Scientist: How does a nanobody grip a surface where greasy patches lie among lysines, arginines and a few acids? That is the problem this site on the ProP effector poses.

The target is: MFRAWQPLAIGVDKQLIALHPEFPVKALKTALLIHTRSLPYYRNMAKATQRFALDGSIAGEVTDQQRKYASEQIGEIQRKRAEARRAAEEAEKARKAEELRQQKLQLLVSKFGGDKT

The starting nanobody is: QLQLVESGGGLVQAGGSMRLSCAASGSITDSLMGWHRQAPGKQRELVAAIIDDLTLYDDSVKGRFTISRDNTKNTVYLQMNSLKVEDTAVYYCARDRDLFGDPDYWGQGTQVTVSS

This is the structural model for those sequences.
Amino acid sequence: MFRAWQPLAIGVDKQLIALHPEFPVKALKTALLIHTRSLPYYRNMAKATQRFALDGSIAGEVTDQQRKYASEQIGEIQRKRAEARRAAEEAEKARKAEELRQQKLQLLVSKFGGDKT
Amino acid sequence: QLQLVESGGGLVQAGGSMRLSCAASGSITDSLMGWHRQAPGKQRELVAAIIDDLTLYDDSVKGRFTISRDNTKNTVYLQMNSLKVEDTAVYYCARDRDLFGDPDYWGQGTQVTVSS
Repeated sequence: MFRAWQPLAIGVDKQLIALHPEFPVKALKTALLIHTRSLPYYRNMAKATQRFALDGSIAGEVTDQQRKYASEQIGEIQRKRAEARRAAEEAEKARKAEELRQQKLQLLVSKFGGDKT
Repeated sequence: QLQLVESGGGLVQAGGSMRLSCAASGSITDSLMGWHRQAPGKQRELVAAIIDDLTLYDDSVKGRFTISRDNTKNTVYLQMNSLKVEDTAVYYCARDRDLFGDPDYWGQGTQVTVSS
């Protein structure tokens, strides 16, 4: 019907609420909040010049400030993902080192009769 | 033309608490309000946002920070608990006119410094 990642026109939340009175307003706003803060949406915003209404018509513009903000958010999301990946790798490395240390200690304890207090 | 003024920042020891306030010069009832922060050498990052009774938090602050608003005072709050040194930043209040991810008004910021 329409491209899912196109920059949305101002007021699109109110249009969706009016068109879909059967849906909870909270659910519609939550979906838009998540959608407009996603990496694919920011990637389109960073390159876009126009905003679109629900019917696909052009309804406003994307400013240089808005493109710049989108580019900054892309960078921030990507940096956080890299930090999380690096932290997970370091945590796994530390976990494996601790497992090995514990295995060595258990082996030493079993070798010397184990029941010392 | 909306004006946003942050207050409540300062110096706090790690593990401490602090409450930031953002006073708006006009109604914020229908607006998405947010707190962003910028640490030295980094870009601004969204910390928390609120619209109506919906809240969104960055994973790094979930369970420690609480965003709230008082529409009768046109004020947004950020309660920060269990503060860490990495929370040190300038904190900015911002308004998104709709549910977009691009604020149209920013405050001047308030410095939060967390010492070890």

Colleague: Its CDR3 loop lies across the target's Leu8, Ile10, Leu32 and Leu33, while its acidic side chains pair with surrounding positive charges. Structures and binding changes alike are computed, not measured. Numbering is sequential along each chain, and every edit is to the binder.

Scientist: Is the mutant with isoleucine in place of Phe100 and glutamate in place of Asp104 a stronger binder?

Colleague: Yes, predicted stronger, and it becomes the incumbent, the design that further edits build on. In CDR3, Phe100 lies against the target's Leu8, Ala9 and Ile10. Isoleucine keeps Leu8 and reaches target Thr36, adding a backbone hydrogen bond there. Position 104 has no lasting contact either way, so isoleucine's compact shape is the likelier cause, though unproven.

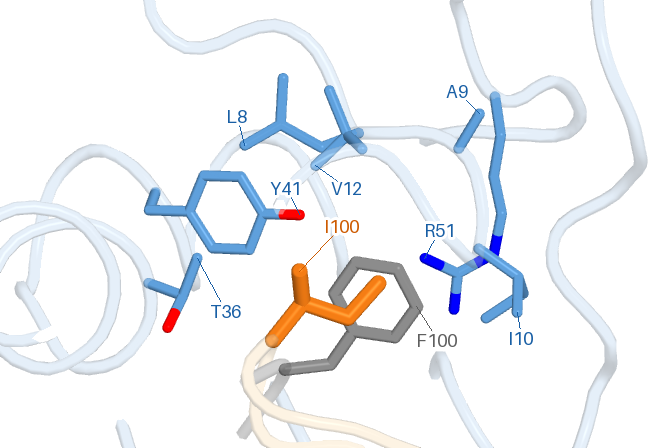
Isoleucine in place of Phe100 near target Leu8 and Thr36, with the old side chain gray, the new orange and the target's residues blue. Dashes in these pictures mark polar contacts in a single prediction; a bond that most other predictions lack is treated as absent in the text.

Scientist: Is valine in place of Leu56, with phenylalanine in place of Ile100, an upgrade?

Colleague: No, a predicted downgrade. In CDR2, valine loses leucine's faint touch on target Arg37. The restored ring meets the target's Leu8, Ala9, Val12 and Thr36, but binder Leu99 leaves target Leu33. The ring may disturb its neighbour, though either edit could be responsible.

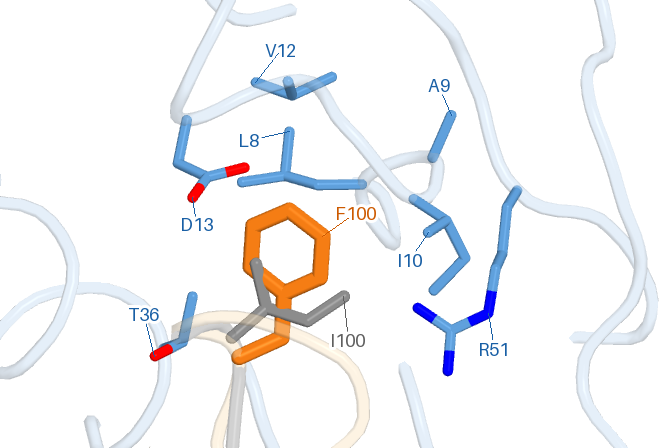
Phenylalanine in place of Ile100, near target Leu8, Val12 and Thr36.

Scientist: How do lysine in place of Asp53 and asparagine in place of Asp58 look?

Colleague: Poor; modelled binding deteriorates. These CDR2 aspartates form salt bridges with target Lys26 and Lys80 respectively, and neither replacement holds a contact. Removing negative charge opposite lysines plausibly explains the decline.

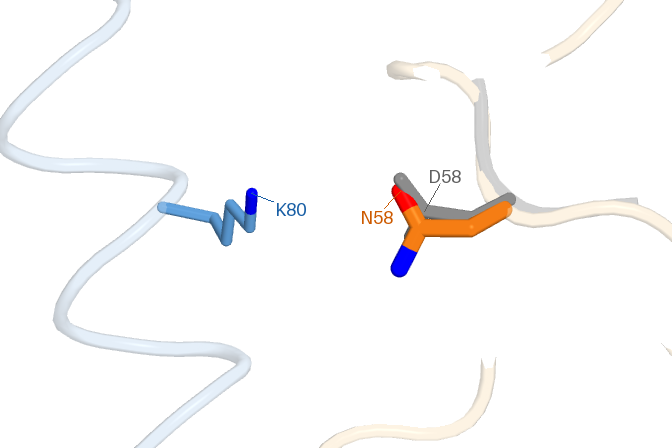
Asparagine in place of Asp58, with target Lys80.

Scientist: With methionine in place of Leu99 and glutamine in place of Asp102, should we expect improvement?

Colleague: No, expect no meaningful change, so the incumbent stays. In CDR3, methionine keeps leucine's packing against the target's Asp13, Lys29, Leu32 and Leu33. Glutamine trades a salt bridge with target Arg51 for contact with target Met45. Backbone hydrogen bonds to target Thr36 and Arg37 also go, so these polar links seem dispensable or compensated.

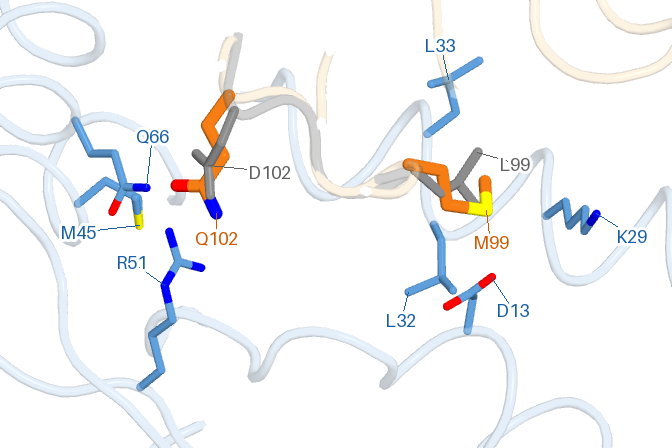
Methionine in place of Leu99 and glutamine in place of Asp102, with target Leu33, Met45 and Arg51.

Scientist: Up, down or flat: binding with glutamine in place of Leu56 and serine in place of Ile100?

Colleague: Far down, by prediction. The incumbent's Ile100 rests on target Leu8 and Thr36, and its Leu56 grazes target Arg37. Making both polar may remove hydrophobic support, but the mutant cannot be placed reliably, so its contacts are unknown.

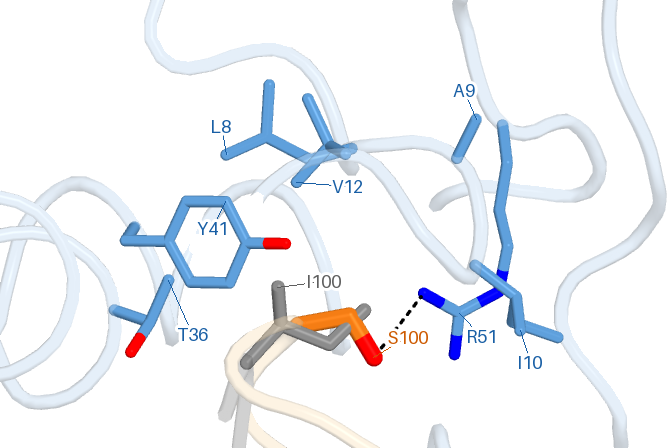
Serine in place of Ile100, with target Leu8 and Thr36.

Scientist: Characterise the effect of tyrosine in place of Ser31 and valine in place of Ile51.

Colleague: Favourable: predicted binding improves, and both edits join the incumbent. Position 31, in CDR1, has no stable contact before or after. Val51, in CDR2, newly brushes target Leu33, while binder Ile100 loses its hydrogen bond to target Thr36. These contacts don't explain the gain.

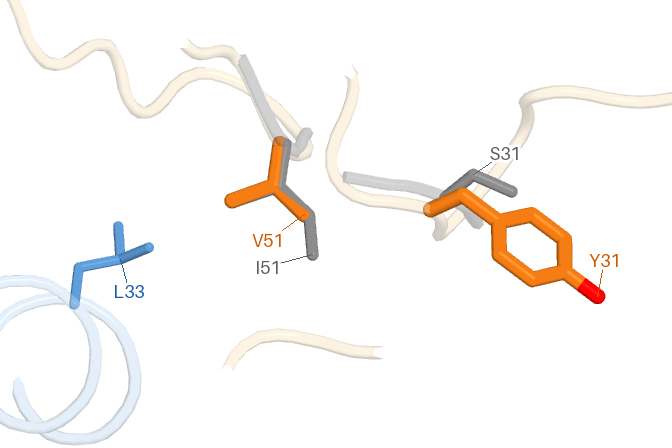
Valine in place of Ile51 and tyrosine in place of Ser31, with target Leu33.

Scientist: Does tyrosine in place of Leu56, with leucine in place of Ile100, make a stronger binder?

Colleague: No, predicted weaker. Tyrosine loses the light contact with target Arg37. Leu100 keeps target Leu8 and Ile10 but misses Thr36. Leucine and isoleucine differ only in branching, so shape may matter here, unless the tyrosine is to blame.

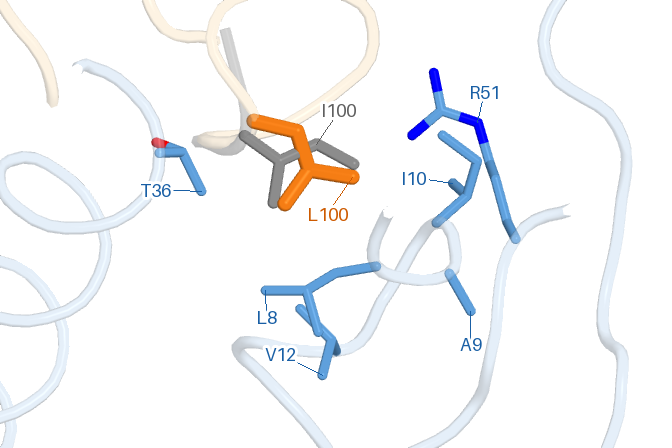
Leucine in place of Ile100, near target Leu8, Ile10 and Thr36.

Scientist: Is methionine in place of Val51, with serine in place of Ile100, an upgrade?

Colleague: No, a computed downgrade. Methionine reaches target Lys29, and serine's backbone bonds to target Tyr41, but isoleucine's packing on the target's Leu8, Ile10 and Thr36 disappears. New contacts, including hydrogen bonds elsewhere in CDR3, apparently cannot replace that nonpolar cover.

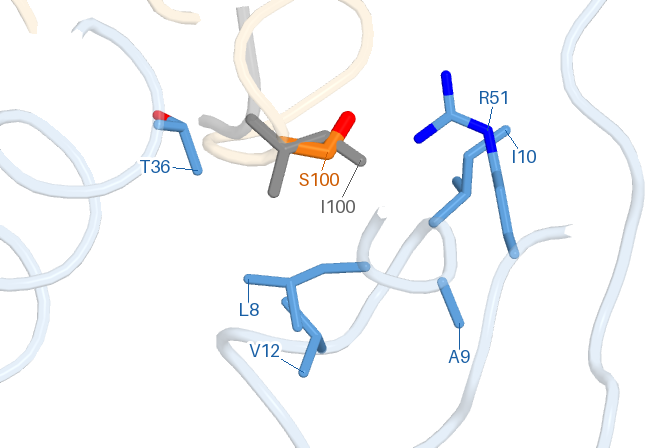
Serine in place of Ile100, near target Leu8, Ile10 and Thr36.

Scientist: How do histidine in place of Leu56 and tyrosine in place of Ile100 look?

Colleague: Very poor; predicted binding falls sharply. Histidine skims target Leu33 instead of Arg37. Tyrosine leaves target Ile10, spreads onto Val12, Asp13 and Leu32, and hydrogen-bonds to the target backbone. That richer set of contacts doesn't explain the fall, and the edits cannot be separated.

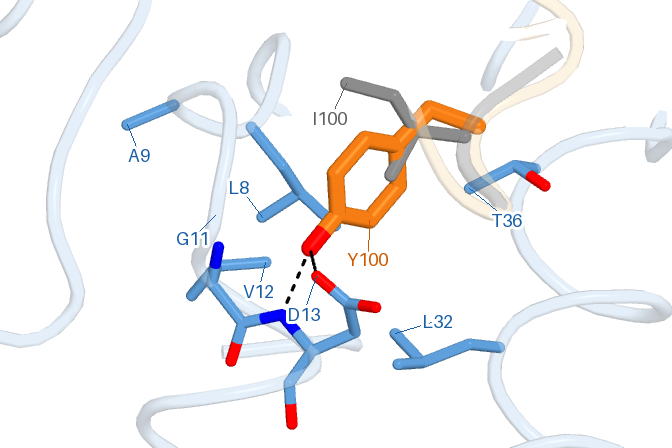
Tyrosine in place of Ile100, near target Val12, Asp13 and Leu32.

Scientist: With glycine in place of Leu56 and phenylalanine in place of Asp58, should the binder improve?

Colleague: No, expect a large decline, with no trustworthy arrangement of the complex. Phenylalanine cannot reproduce aspartate's salt bridge to target Lys80, and glycine removes the side chain near target Arg37, perhaps loosening CDR2 too.

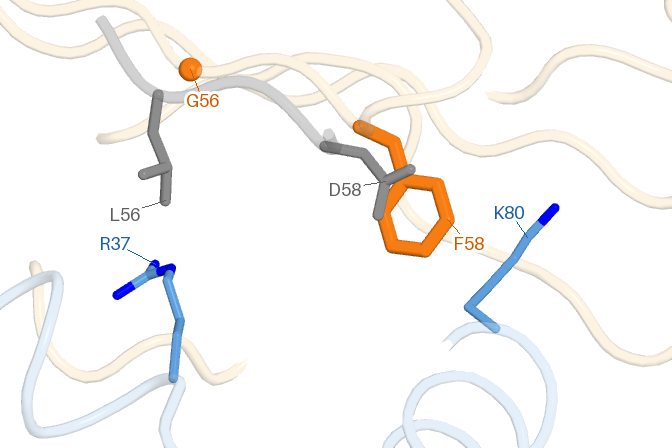
Phenylalanine in place of Asp58 and glycine in place of Leu56, with target Arg37 and Lys80.

Scientist: Up, down or flat: phenylalanine in place of Leu99 and threonine in place of Pro103?

Colleague: Steeply down, as modelled. Phenylalanine covers much the same patch as leucine but loses the backbone bond to target Arg37. Further along CDR3, threonine gives up proline's packing on target Tyr69 and only grazes target Gln65. Ring bulk, a looser loop or both could be responsible.

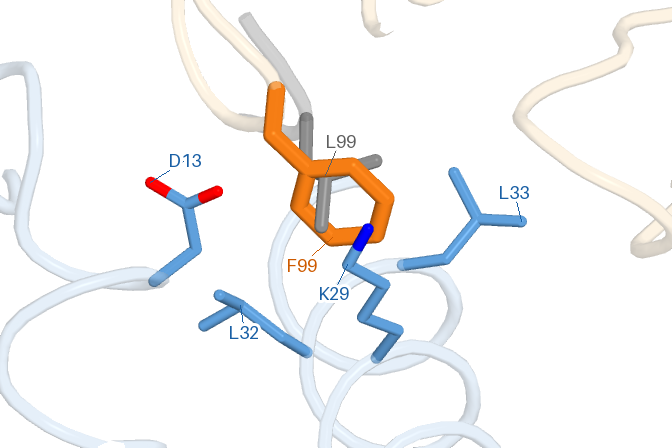
Phenylalanine in place of Leu99, near target Asp13, Lys29, Leu32 and Leu33.

Scientist: What is the effect of proline in place of Arg97?

Colleague: Favourable: predicted binding improves, making this the incumbent. Both residues rest against target Ile10, but binder Leu56 now settles on target Leu33, and binder Gly101 gains a backbone bond to target Arg37, while binder Ile100 leaves target Thr36. Proline may stiffen CDR3 in a useful shape, and shedding a positive charge may suit this basic site.

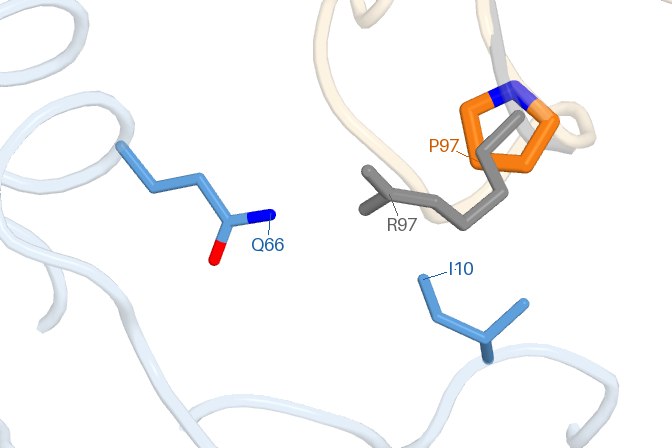
Proline in place of Arg97, with target Ile10 and Gln66.

Scientist: Is the mutant with tyrosine in place of Leu99 stronger than the incumbent?

Colleague: No, predicted weaker. Tyrosine retains leucine's contacts, but binder Ile100 loses target Val12 and Leu32, and binder Gly101 loses its bond to target Arg37. Despite some new packing elsewhere, the larger ring seems to unseat its neighbours.

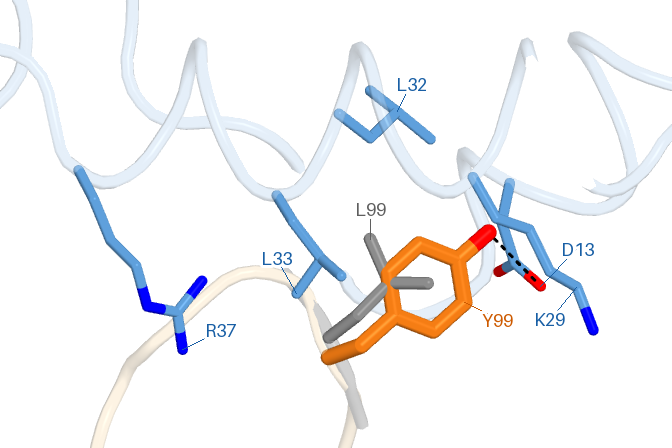
Tyrosine in place of Leu99, near target Leu32, Leu33 and Arg37.

Scientist: Is glutamate in place of Asp102 an upgrade?

Colleague: No, a predicted sideways move, so aspartate stays. Either acid pairs with target Arg51 and lies against target Tyr69, suggesting the extra length is tolerated. In the binder's framework, His36 loses its hydrogen bond to target Tyr69 and Glu45 its packing on target Glu76, at no evident cost.

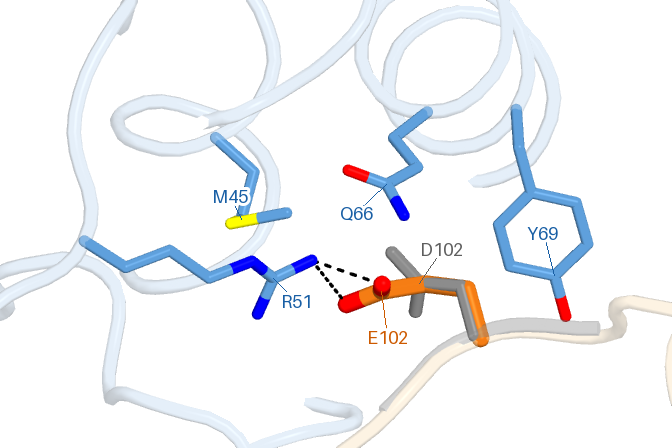
Glutamate in place of Asp102, near target Arg51 and Tyr69.

Scientist: How do valine in place of the binder's Leu32 and tryptophan in place of Leu99 look?

Colleague: Very poor; computed binding deteriorates greatly. In CDR1, valine skims target Leu33 and Arg37 just as leucine does. Tryptophan adds a hydrogen bond to target Asp13, but binder Ile100 comes off the target's Leu8, Val12 and Leu32. Crowding from position 99 is again a plausible cause.

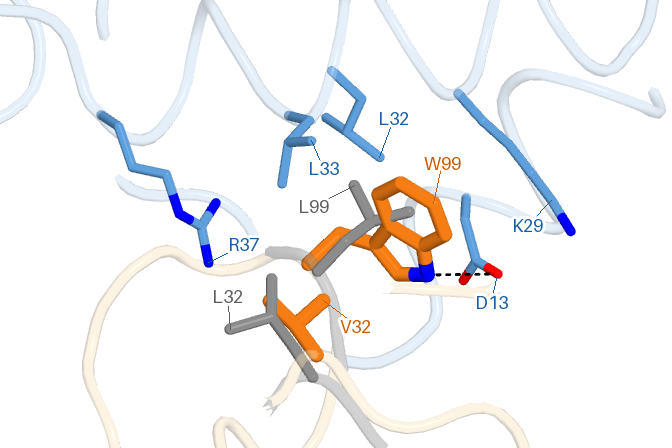
Tryptophan in place of Leu99 and valine in place of binder Leu32, with target Asp13, Leu33 and Arg37.

Scientist: If we introduce lysine in place of Ile100, should we expect improvement?

Colleague: No, expect a steep decline. Isoleucine sits against the target's Leu8, Val12, Asp13 and Leu32. Lysine keeps Leu8 but shifts toward target Ile10 and Arg51. A charge on a greasy patch, beside another positive charge, is probably costly.

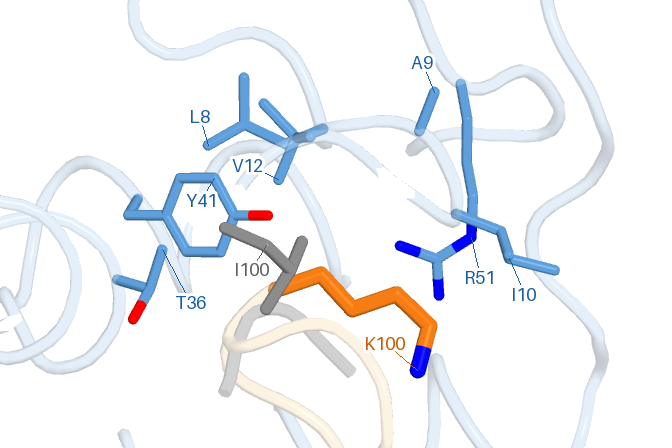
Lysine in place of Ile100, near target Leu8, Ile10 and Arg51.

Scientist: Up, down or flat: valine in place of Leu56 and tyrosine in place of Pro103?

Colleague: Down, by prediction. The shorter valine only brushes target Leu33, where leucine packs. Tyrosine keeps proline's contact with target Tyr69, but binder Asp96 and Leu99 lose their bonds to target Arg37, suggesting that CDR3 shifts. Either edit may contribute.

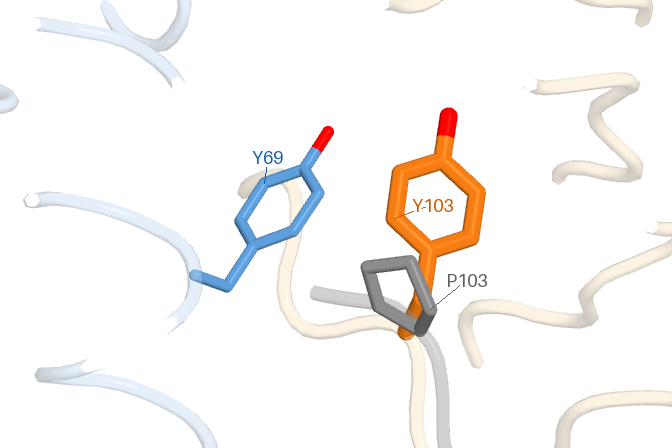
Tyrosine in place of Pro103, with target Tyr69.

Scientist: Which design comes out best overall?

Colleague: The one carrying Tyr31, Val51, Pro97, Ile100 and Glu104. It is predicted to bind far better than the start, with moderate confidence in the modelled interface.

Its sequence is: QLQLVESGGGLVQAGGSMRLSCAASGSITDYLMGWHRQAPGKQRELVAAIVDDLTLYDDSVKGRFTISRDNTKNTVYLQMNSLKVEDTAVYYCARDPDLIGDPEYWGQGTQVTVSS

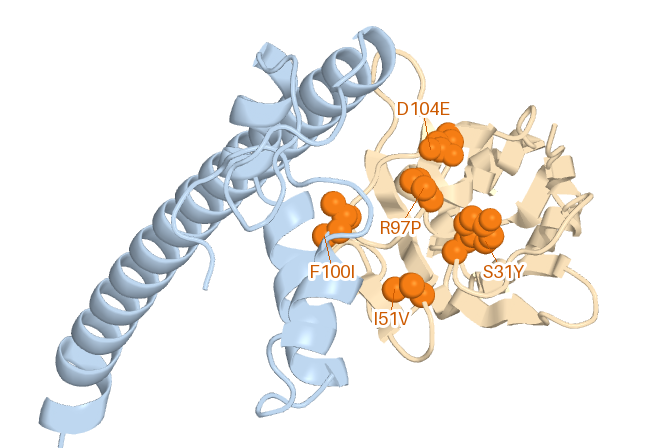
The whole final complex, with the target pale blue, the binder pale orange and side chains that differ from the start as orange spheres.

Scientist: So what does this target want from a binder?

Colleague: The predictions favour a CDR3 with medium-sized, nonaromatic hydrophobes: leucine, or perhaps methionine, at 99 against target Lys29, Leu32 and Leu33, and isoleucine at 100 against target Leu8 and Val12. They favour proline at 97 and, less certainly, proline at 103 and leucine at 56, whose replacements all come paired with other edits.

Around that core, the binder's Asp52, Asp58, Asp96 and Asp102 meet the target's Lys29, Lys80, Arg37 and Arg51 respectively, though 102 tolerates change. The binder's His36, Pro103 and Trp106 surround target Tyr69.

The predictions argue against aromatic rings at 99, lysine and probably serine or rings at 100, and stripping acids from CDR2, and they give no reason to trade the nonpolar fit for an extra hydrogen bond.